Mutations in a minibinder designed against peptidyl-prolyl cis-trans isomerase

The target is a peptidyl-prolyl cis-trans isomerase.

Target sequence: MEITQTTIEVIKPGDGVNFPSAGDIVTLHYIGTLTDGKVFDSTRDRNSPLTMRIGVGQVIIGLDNAILLMSLGARCRLEIPAHDAYGSRGAGTAIPPNAALIYDVELLGIKQ

Starting binder sequence: QRRRDHPVRIKVTPALREQLERMKRAGRASGVGAPPLREWLAIEPDPDNAPEYSNEDAIVSYDPERGTIVVYFN

Modelled complex:
């Protein structure tokens, strides 16, 4: 499977009203997997949502951009090519070089 | 600048269409705060006429070959 650009598939629609702006604090649940299905990170496995500032480069650019396009309550499947993720370097032992990533992301909260 | 090199595609599916209807309903009431996605509430996917919308935050267009809406950030 070839993933060339970050792609969003909406699984559960959000409210269509409340979208994060760059600099907002968002609360997310996510599961990140490699294209072979291996999970490299999951807030759901640890039962602890992530709270973070979005749109400011605290996460890989594909995720940073995609979440700005989600409304409150949306759940989306994201396909992120390596150049929108960790590129040719990868990350530690979990993410190899040139890995495309798949995220299941749910936007639980937005604080301005 | 760097953000504009990383466009995002959104698959046009029934779930997306439901979200767009929610946005359209909300936009009629307020016209507020939604990012460039608000402009494509009027998009009817049409392979012969794929409109492009833009504002200060992004350029949004429809790619009929892939069945996706493409967002280029400014």
């Amino acid at each position: 499977m070839e993933i060339t650009q970050t792609t969003i598939e909406v699984i559960k629609p959000g409210d269509g009203v409340n979208f994060p702006s760059a600099g907002d604090i968002v609360t997310l649940h996510y599961i990140g997997t490699l294209t072979d299905g291996k999970v490299f990170d999951s807030t759901r496995d640890r039962n602890s949502p992530l709270t973070m500032r979005i749109g400011v480069g605290q996460v890989i650019i594909g995720l940073d951009n995609a979440i700005l396009l989600m409304s409150l309550g949306a759940r989306c499947r994201l396909e992120i090519p390596a150049h929108d993720a960790y590129g040719s370097r990868g990350a530690g032992t979990a993410i190899p070089p040139n890995a495309a990533l798949i995220y299941d992301v749910e936007l639980l909260g937005i604080k301005q | 600048q760097r953000r504009r090199d990383h466009p995002v595609r959104i698959k046009v599916t029934p779930a997306l269409r439901e979200q767009l209807e929610r946005m359209k309903r909300a936009g009629r009431a307020s016209g507020v705060g939604a990012p460039p996605l608000r402009e494509w509430l009027a998009i009817e996917p049409d392979p012969d006429n794929a409109p492009e919308y833009s504002n200060e935050d992004a350029i949004v267009s429809y790619d009929p070959e892939r069945g996706t809406i493409v967002v280029y950030f400014n």

All structures and outcomes here are computed predictions, and real binding may differ.

Round 1 introduces Ile10Glu into the binder's first strand, where the isoleucine rests against target Ile8. The mutation is predicted to diminish binding greatly, and the starting design remains the incumbent. Glu10 finds no lasting partner, and the binder adopts a different pose. A charged side chain is probably costly to bury beside the hydrocarbon of target Ile8.

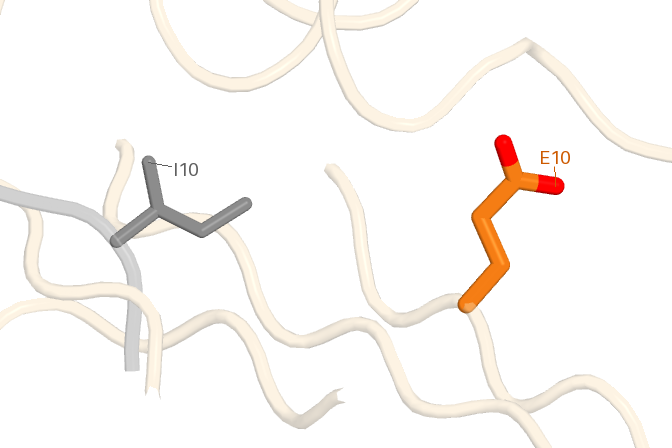
Ile10Glu is shown with the old binder overlaid on the new pose, the old side chain gray and the new one orange, while target residues, blue in close-ups, are too distant to appear. Each close-up shows one of several predicted models, with close polar atoms joined by dashes; some don't hold up in repeat predictions, and the text doesn't count them.

Round 2 tests Gln19Leu in the first helix, where the glutamine touches target Pro13 and hydrogen-bonds to the backbone of target Gly14. Expected affinity is essentially unchanged, and the incumbent stays. Leucine keeps the proline contact but loses the hydrogen bond, suggesting that the bond adds little or that nonpolar packing compensates.

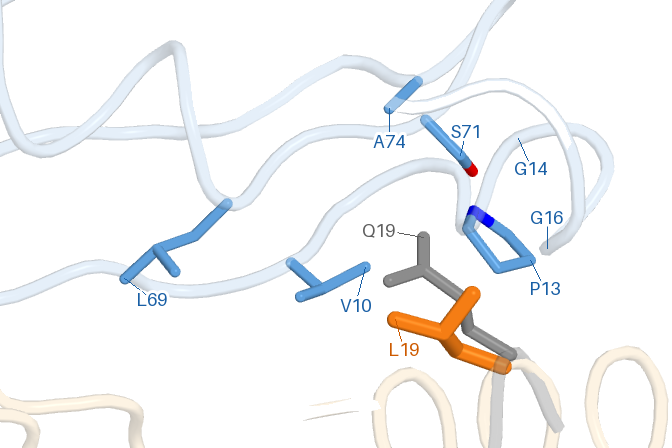
Gln19Leu is shown among target residues including Pro13, Gly14 and Ser71.

In round 3, Leu37Ile alters a second-helix residue with no persistent target contact. The variant ranks about level with the incumbent and is not kept. Ile37 reaches target Leu69, while binder Arg3 settles against target Gly55 and binder Gln19 hydrogen-bonds to target Ser71. Added contacts evidently do not guarantee a better prediction.

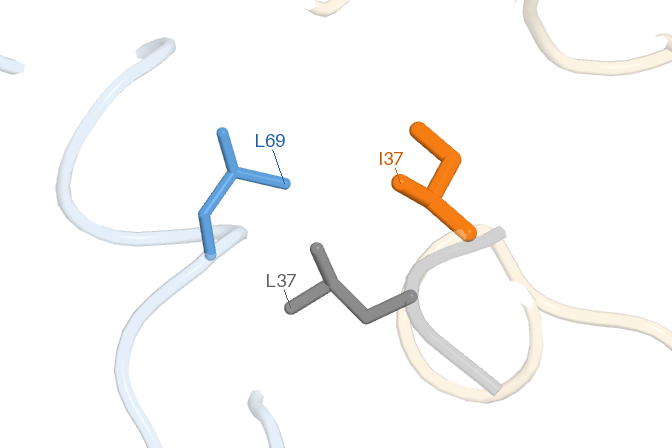
Leu37Ile appears beside target Leu69, with the old binder overlaid on the new pose.

Round 4 makes His6Lys in the loop preceding the first strand. The histidine lies against target Ile61 and Asp84, hydrogen-bonds to that aspartate, and bonds through its backbone to target Asn65. Predicted binding holds steady, so the histidine stays. Lysine retains the Ile61 contact, forms a salt bridge with Asp84 and bonds to the backbone of target His83, plausibly an even trade for the lost bonds.

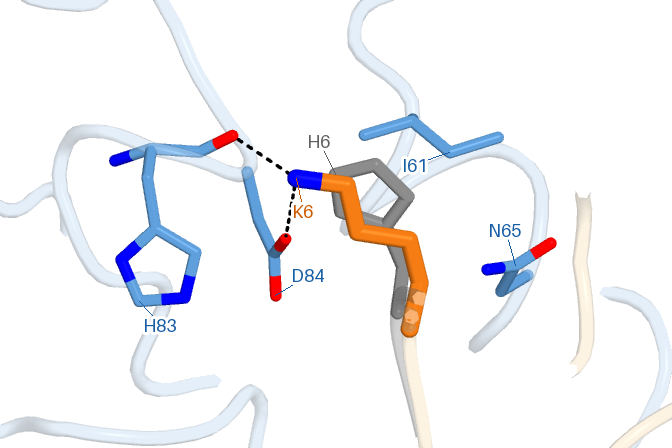
His6Lys is shown with target Ile61, Asn65, His83 and Asp84.

Ala34His, in round 5, replaces a second-helix alanine that touches target Phe19. The modelled interface neither improves nor deteriorates, and the incumbent stands. His34 has no stable partner, although binder Gln19 gains a bond to target Ser71 and binder Phe73 meets target Leu68. The alanine contact appears dispensable, or these gains offset its loss.

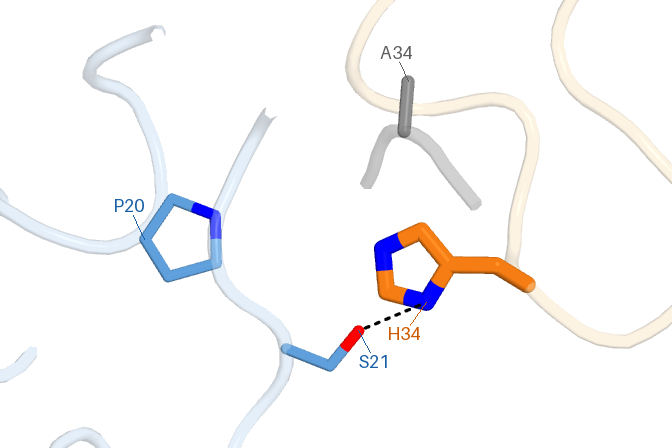
Ala34His appears near target Pro20 and Ser21, with the old binder overlaid on the new pose.

Round 6 tests Arg9Lys in the first strand. The arginine lies across target Gln5 and Thr7 and hydrogen-bonds to Gln5, while its backbone pairs with target Thr6 and Ile8. The variant is expected to be a weaker binder and is dropped. Lysine preserves the packing and backbone pairing but loses the Gln5 bond, which may depend on arginine's longer reach and branched hydrogen-bonding tip.

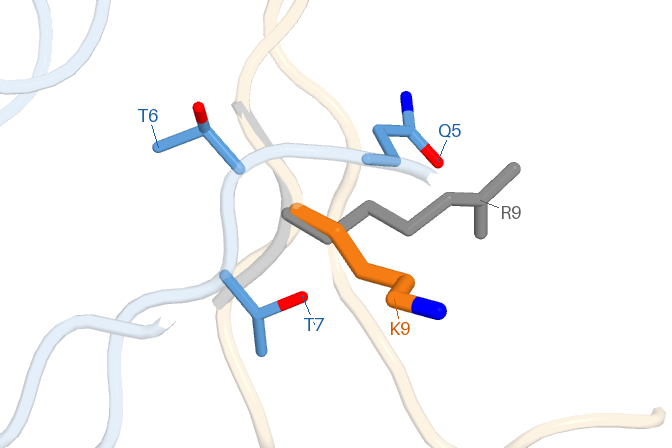
Arg9Lys is shown with target Gln5, Thr6 and Thr7.

Round 7 introduces Pro36Ile in the second helix, where the proline has no lasting target contact. The mutation is predicted to boost binding, and the variant becomes the incumbent. Ile36 meets target Leu69, binder Leu16 reaches target Val10, and binder Gln19 adds packing against target Gly14 and a bond to target Ser71. The gain may come from this broader fit, or from freeing the helix of proline's backbone constraint.

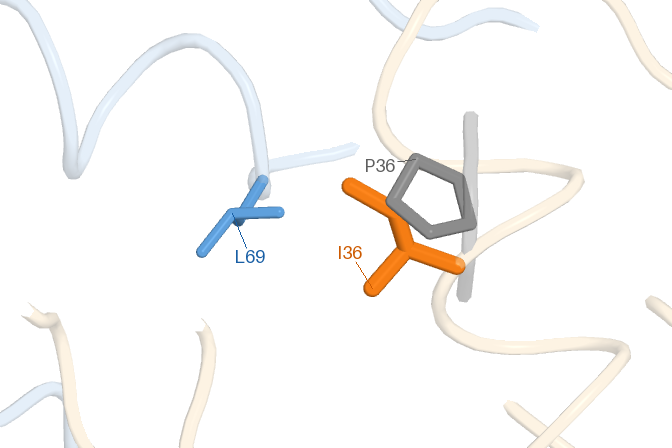
Pro36Ile is shown beside target Leu69.

In round 8, Asp46Asn removes the charge from a binder loop residue that does not engage the target. The ranking is about the same, and the mutation is left behind. Asparagine makes no stable contact either, so this charge seems to matter little to the interface.

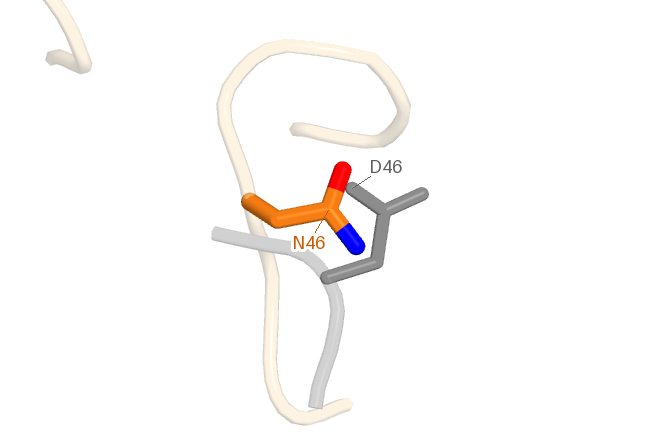
Asp46Asn is shown with no target residue near enough to draw.

Round 9 makes Pro35Leu at another second-helix proline without a steady target partner. No appreciable change in affinity is expected, and the incumbent is retained. Leu35 also stays free of the target, while binder Val32 leaves target Ser21 and binder Ile36 leaves target Leu69. This suggests that the Ile36 contact alone does not explain round 7, and that removing a proline is not always helpful.

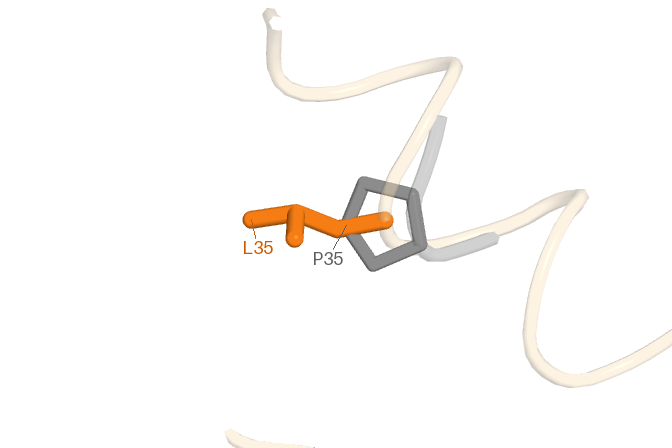
Pro35Leu is shown without any nearby target residue.

Round 10 combines Arg9His+Thr13Tyr. Binder Arg9 engages the target from Gln5 to Ile8, and Thr13, in the following binder loop, only grazes target Val10. The modelled interface deteriorates, and both mutations are discarded. Tyr13 sits more fully against Val10, but His9 lacks the Gln5 hydrogen bond, and the first helix loses contacts with target Val10 and Pro13. The missing bond echoes round 6, though either mutation could be responsible.

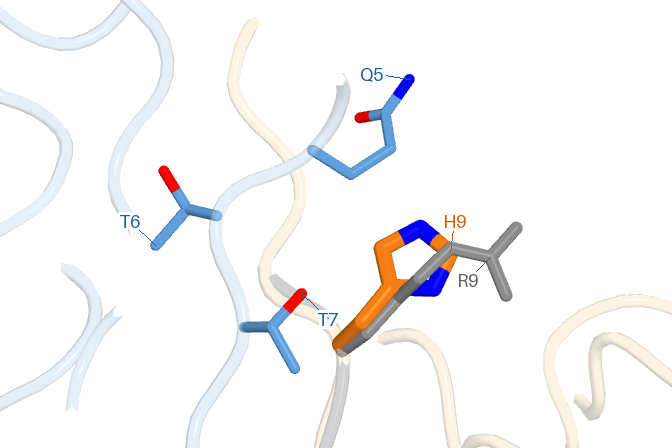
Arg9His is shown with target Gln5, Thr6 and Thr7.

Round 11 pairs Gly33Gln+Thr68Glu. Gly33, in the binder's second helix, shares a backbone hydrogen bond with target Leu68, while Thr68, in its fourth strand, has no regular target contact. Together they are expected to enhance affinity, and both enter the incumbent. Gln33 only brushes target Leu68 and Leu69, and Glu68 is similarly marginal at target Thr7. Binder Ser30 and Val32 lose backbone bonds to target Phe19 and Pro20. The contacts do not explain the gain, and neither mutation can be credited alone.

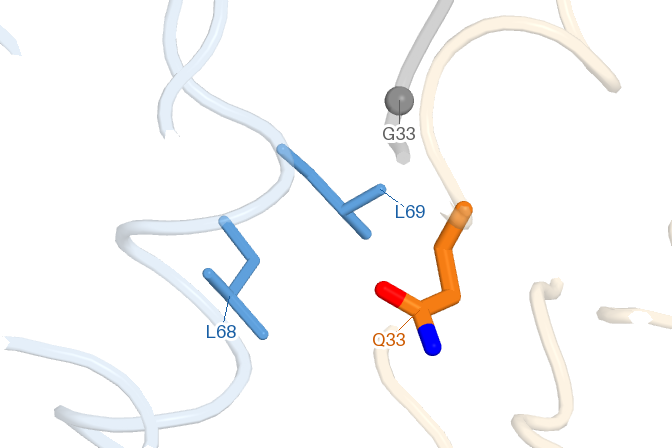
Gly33Gln appears near target Leu68 and Leu69, with the old binder overlaid on the new pose.

In round 12, Met23Ala shortens a first-helix side chain that rests on target Gly16 and Phe19. The variant ranks worse, so methionine stays. Alanine still touches Gly16 but cannot reach Phe19, and binder Leu16 parts from target Val10. A long, flexible nonpolar chain probably covers the aromatic ring in a way that a methyl group cannot.

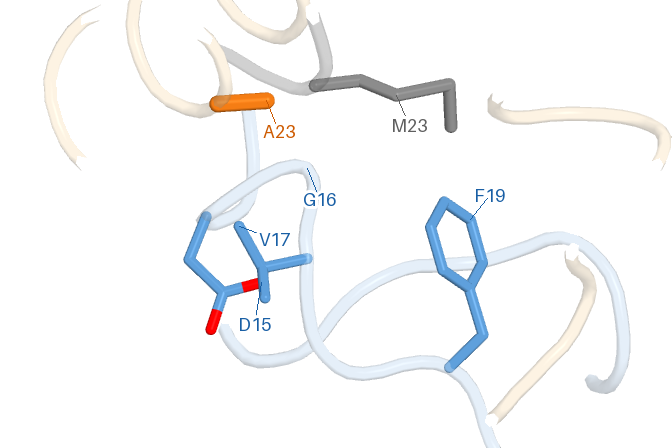
Met23Ala is shown with target Asp15, Gly16, Val17 and Phe19.

Round 13 changes two binder loop residues with Arg3Met+Arg28Glu. Arg3 forms a salt bridge with target Asp64 and hydrogen-bonds to target Asn65 and the backbone of target Gly55, while Arg28 leans on target Val17. The pair is expected to reduce affinity and is not adopted. Neither replacement holds a target contact. Methionine's inability to sustain the polar network is a plausible cause, but its effect cannot be separated from that of the charge reversal.

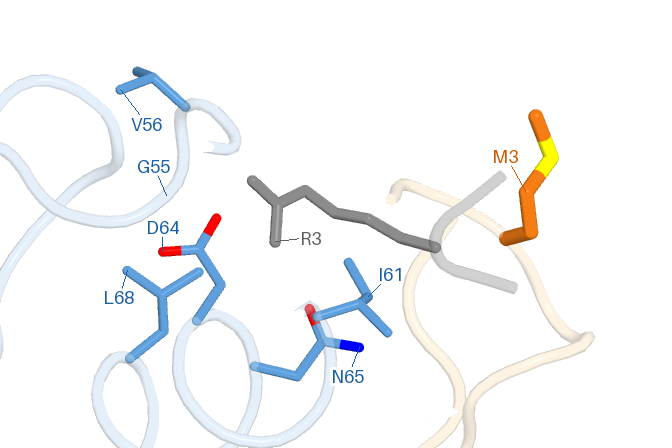
Arg3Met is shown among target residues including Gly55, Asp64 and Asn65.

Round 14 tests Glu39Ile at a second-helix position with no persistent target contact. The modelled interface improves, and the mutation joins the incumbent. Ile39 does not engage the target either, but binder Val32 now meets target Leu69 and binder Gln33 meets target Phe19, while binder Met23 leaves target Gly16. The effect is probably indirect, with the nonpolar replacement changing how the helix sits against these hydrophobic residues.

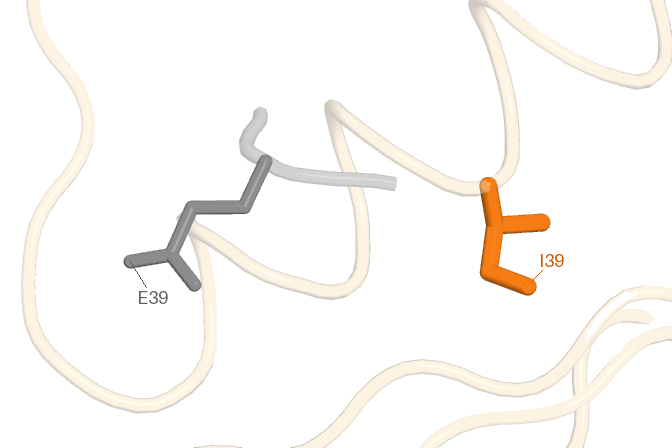
Glu39Ile is shown with the old binder overlaid on the new pose and no target residue in range.

Round 15 introduces Ile10Leu+Phe73Asn in the first and fourth strands. Binder Ile10 contacts target Ile8, and binder Phe73 covers target Asn65, Leu68 and Leu69. The variant is expected to be a far weaker binder, and the incumbent stands. It cannot be placed reliably on the target, so its contacts are unknown. Trading an aromatic ring for a small amide beside leucines is a likely liability, although the altered branching at position 10 may also contribute.

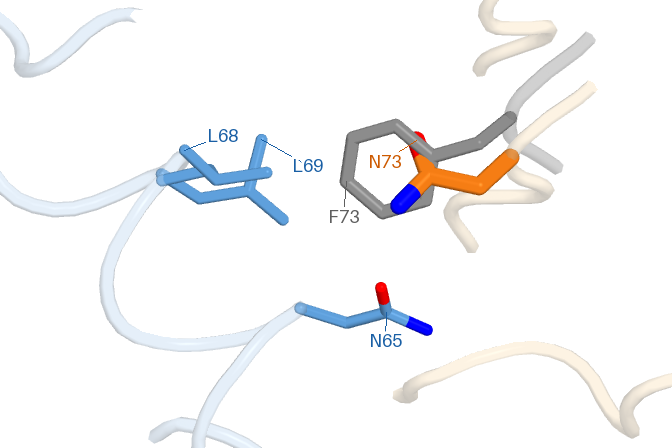
Phe73Asn appears with target Asn65, Leu68 and Leu69, with the variant overlaid on the earlier design's pose.

Round 16 applies His6Phe to the loop histidine that contacts target Ile61, Asn65 and Asp84. Predicted binding is much the same, and the mutation is not carried forward. Phenylalanine gives up Asp84 but keeps the Ile61 packing and the backbone bond to Asn65. Histidine, lysine and phenylalanine all reach Ile61, which suggests that covering it may matter more than pairing with the aspartate.

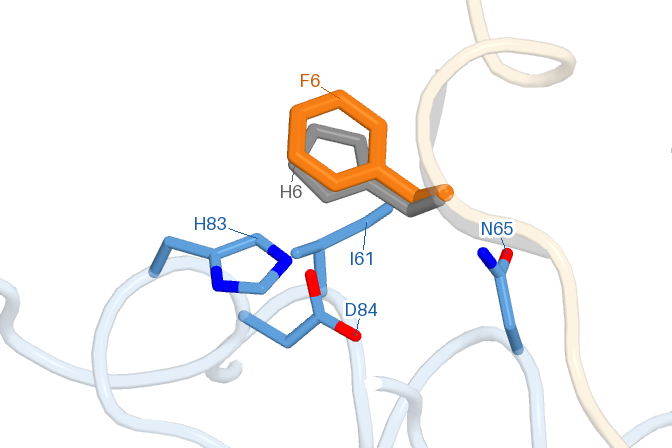
His6Phe is shown with target Ile61, Asn65, His83 and Asp84.

In round 17, Val8Phe enlarges a first-strand residue nestled among target Thr6, Ile8, Asn65 and Leu69. The mutation is predicted to diminish binding and is set aside. The ring reaches target Gly62 but loses Leu69, binder His6 loses its backbone bond to Asn65, and binder Arg3 no longer lies against target Gly55. The extra bulk probably displaces the neighboring binder loop.

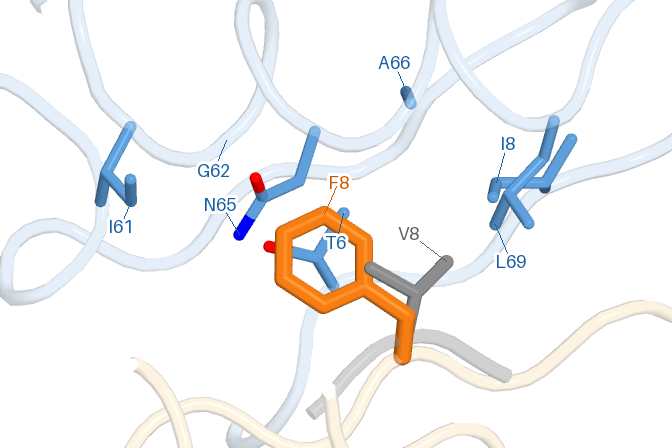
Val8Phe is shown among target residues including Thr6, Ile8, Gly62, Asn65 and Leu69.

The best design overall is the incumbent from round 14, which carries Gly33Gln+Pro36Ile+Glu39Ile+Thr68Glu. It ranks far better than the starting design, and its interface is predicted with confidence.

Final binder sequence: QRRRDHPVRIKVTPALREQLERMKRAGRASGVQAPILRIWLAIEPDPDNAPEYSNEDAIVSYDPERGEIVVYFN

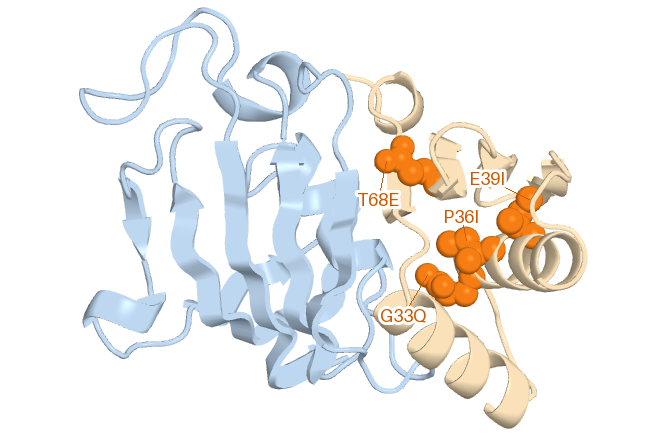
The final complex is shown with the target pale blue, the binder pale orange and the side chains that differ from the start as orange spheres.

The predictions favor a binder whose first strand pairs, backbone to backbone, with target Thr6 and Ile8. Along that strand they prefer a compact hydrophobic residue at position 8, an arginine at 9 that bonds to target Gln5, and a nonpolar residue at 10. Binder Lys11 adds a salt bridge to target Glu9, though its value is untested. Binder Val8, Val32, Val71 and Phe73 gather around target Leu69, and a long nonpolar side chain at binder position 23 suits target Phe19. Retaining binder Arg3 beside target Asp64, and the aromatic ring of Phe73, also appears favorable, but that evidence comes only from paired mutations.

Binder position 6 tolerates lysine or phenylalanine, and position 19 tolerates leucine. Every predicted gain involves a mutation in the second helix, once together with Thr68Glu. Neither Ile36 nor Ile39 holds a steady target contact in the final model, so they may act by shaping or positioning that helix. The predictions argue against a negative charge at binder position 10, a bulky ring at 8, shorter side chains at 9 or 23, and judging a mutation only by the contacts it adds.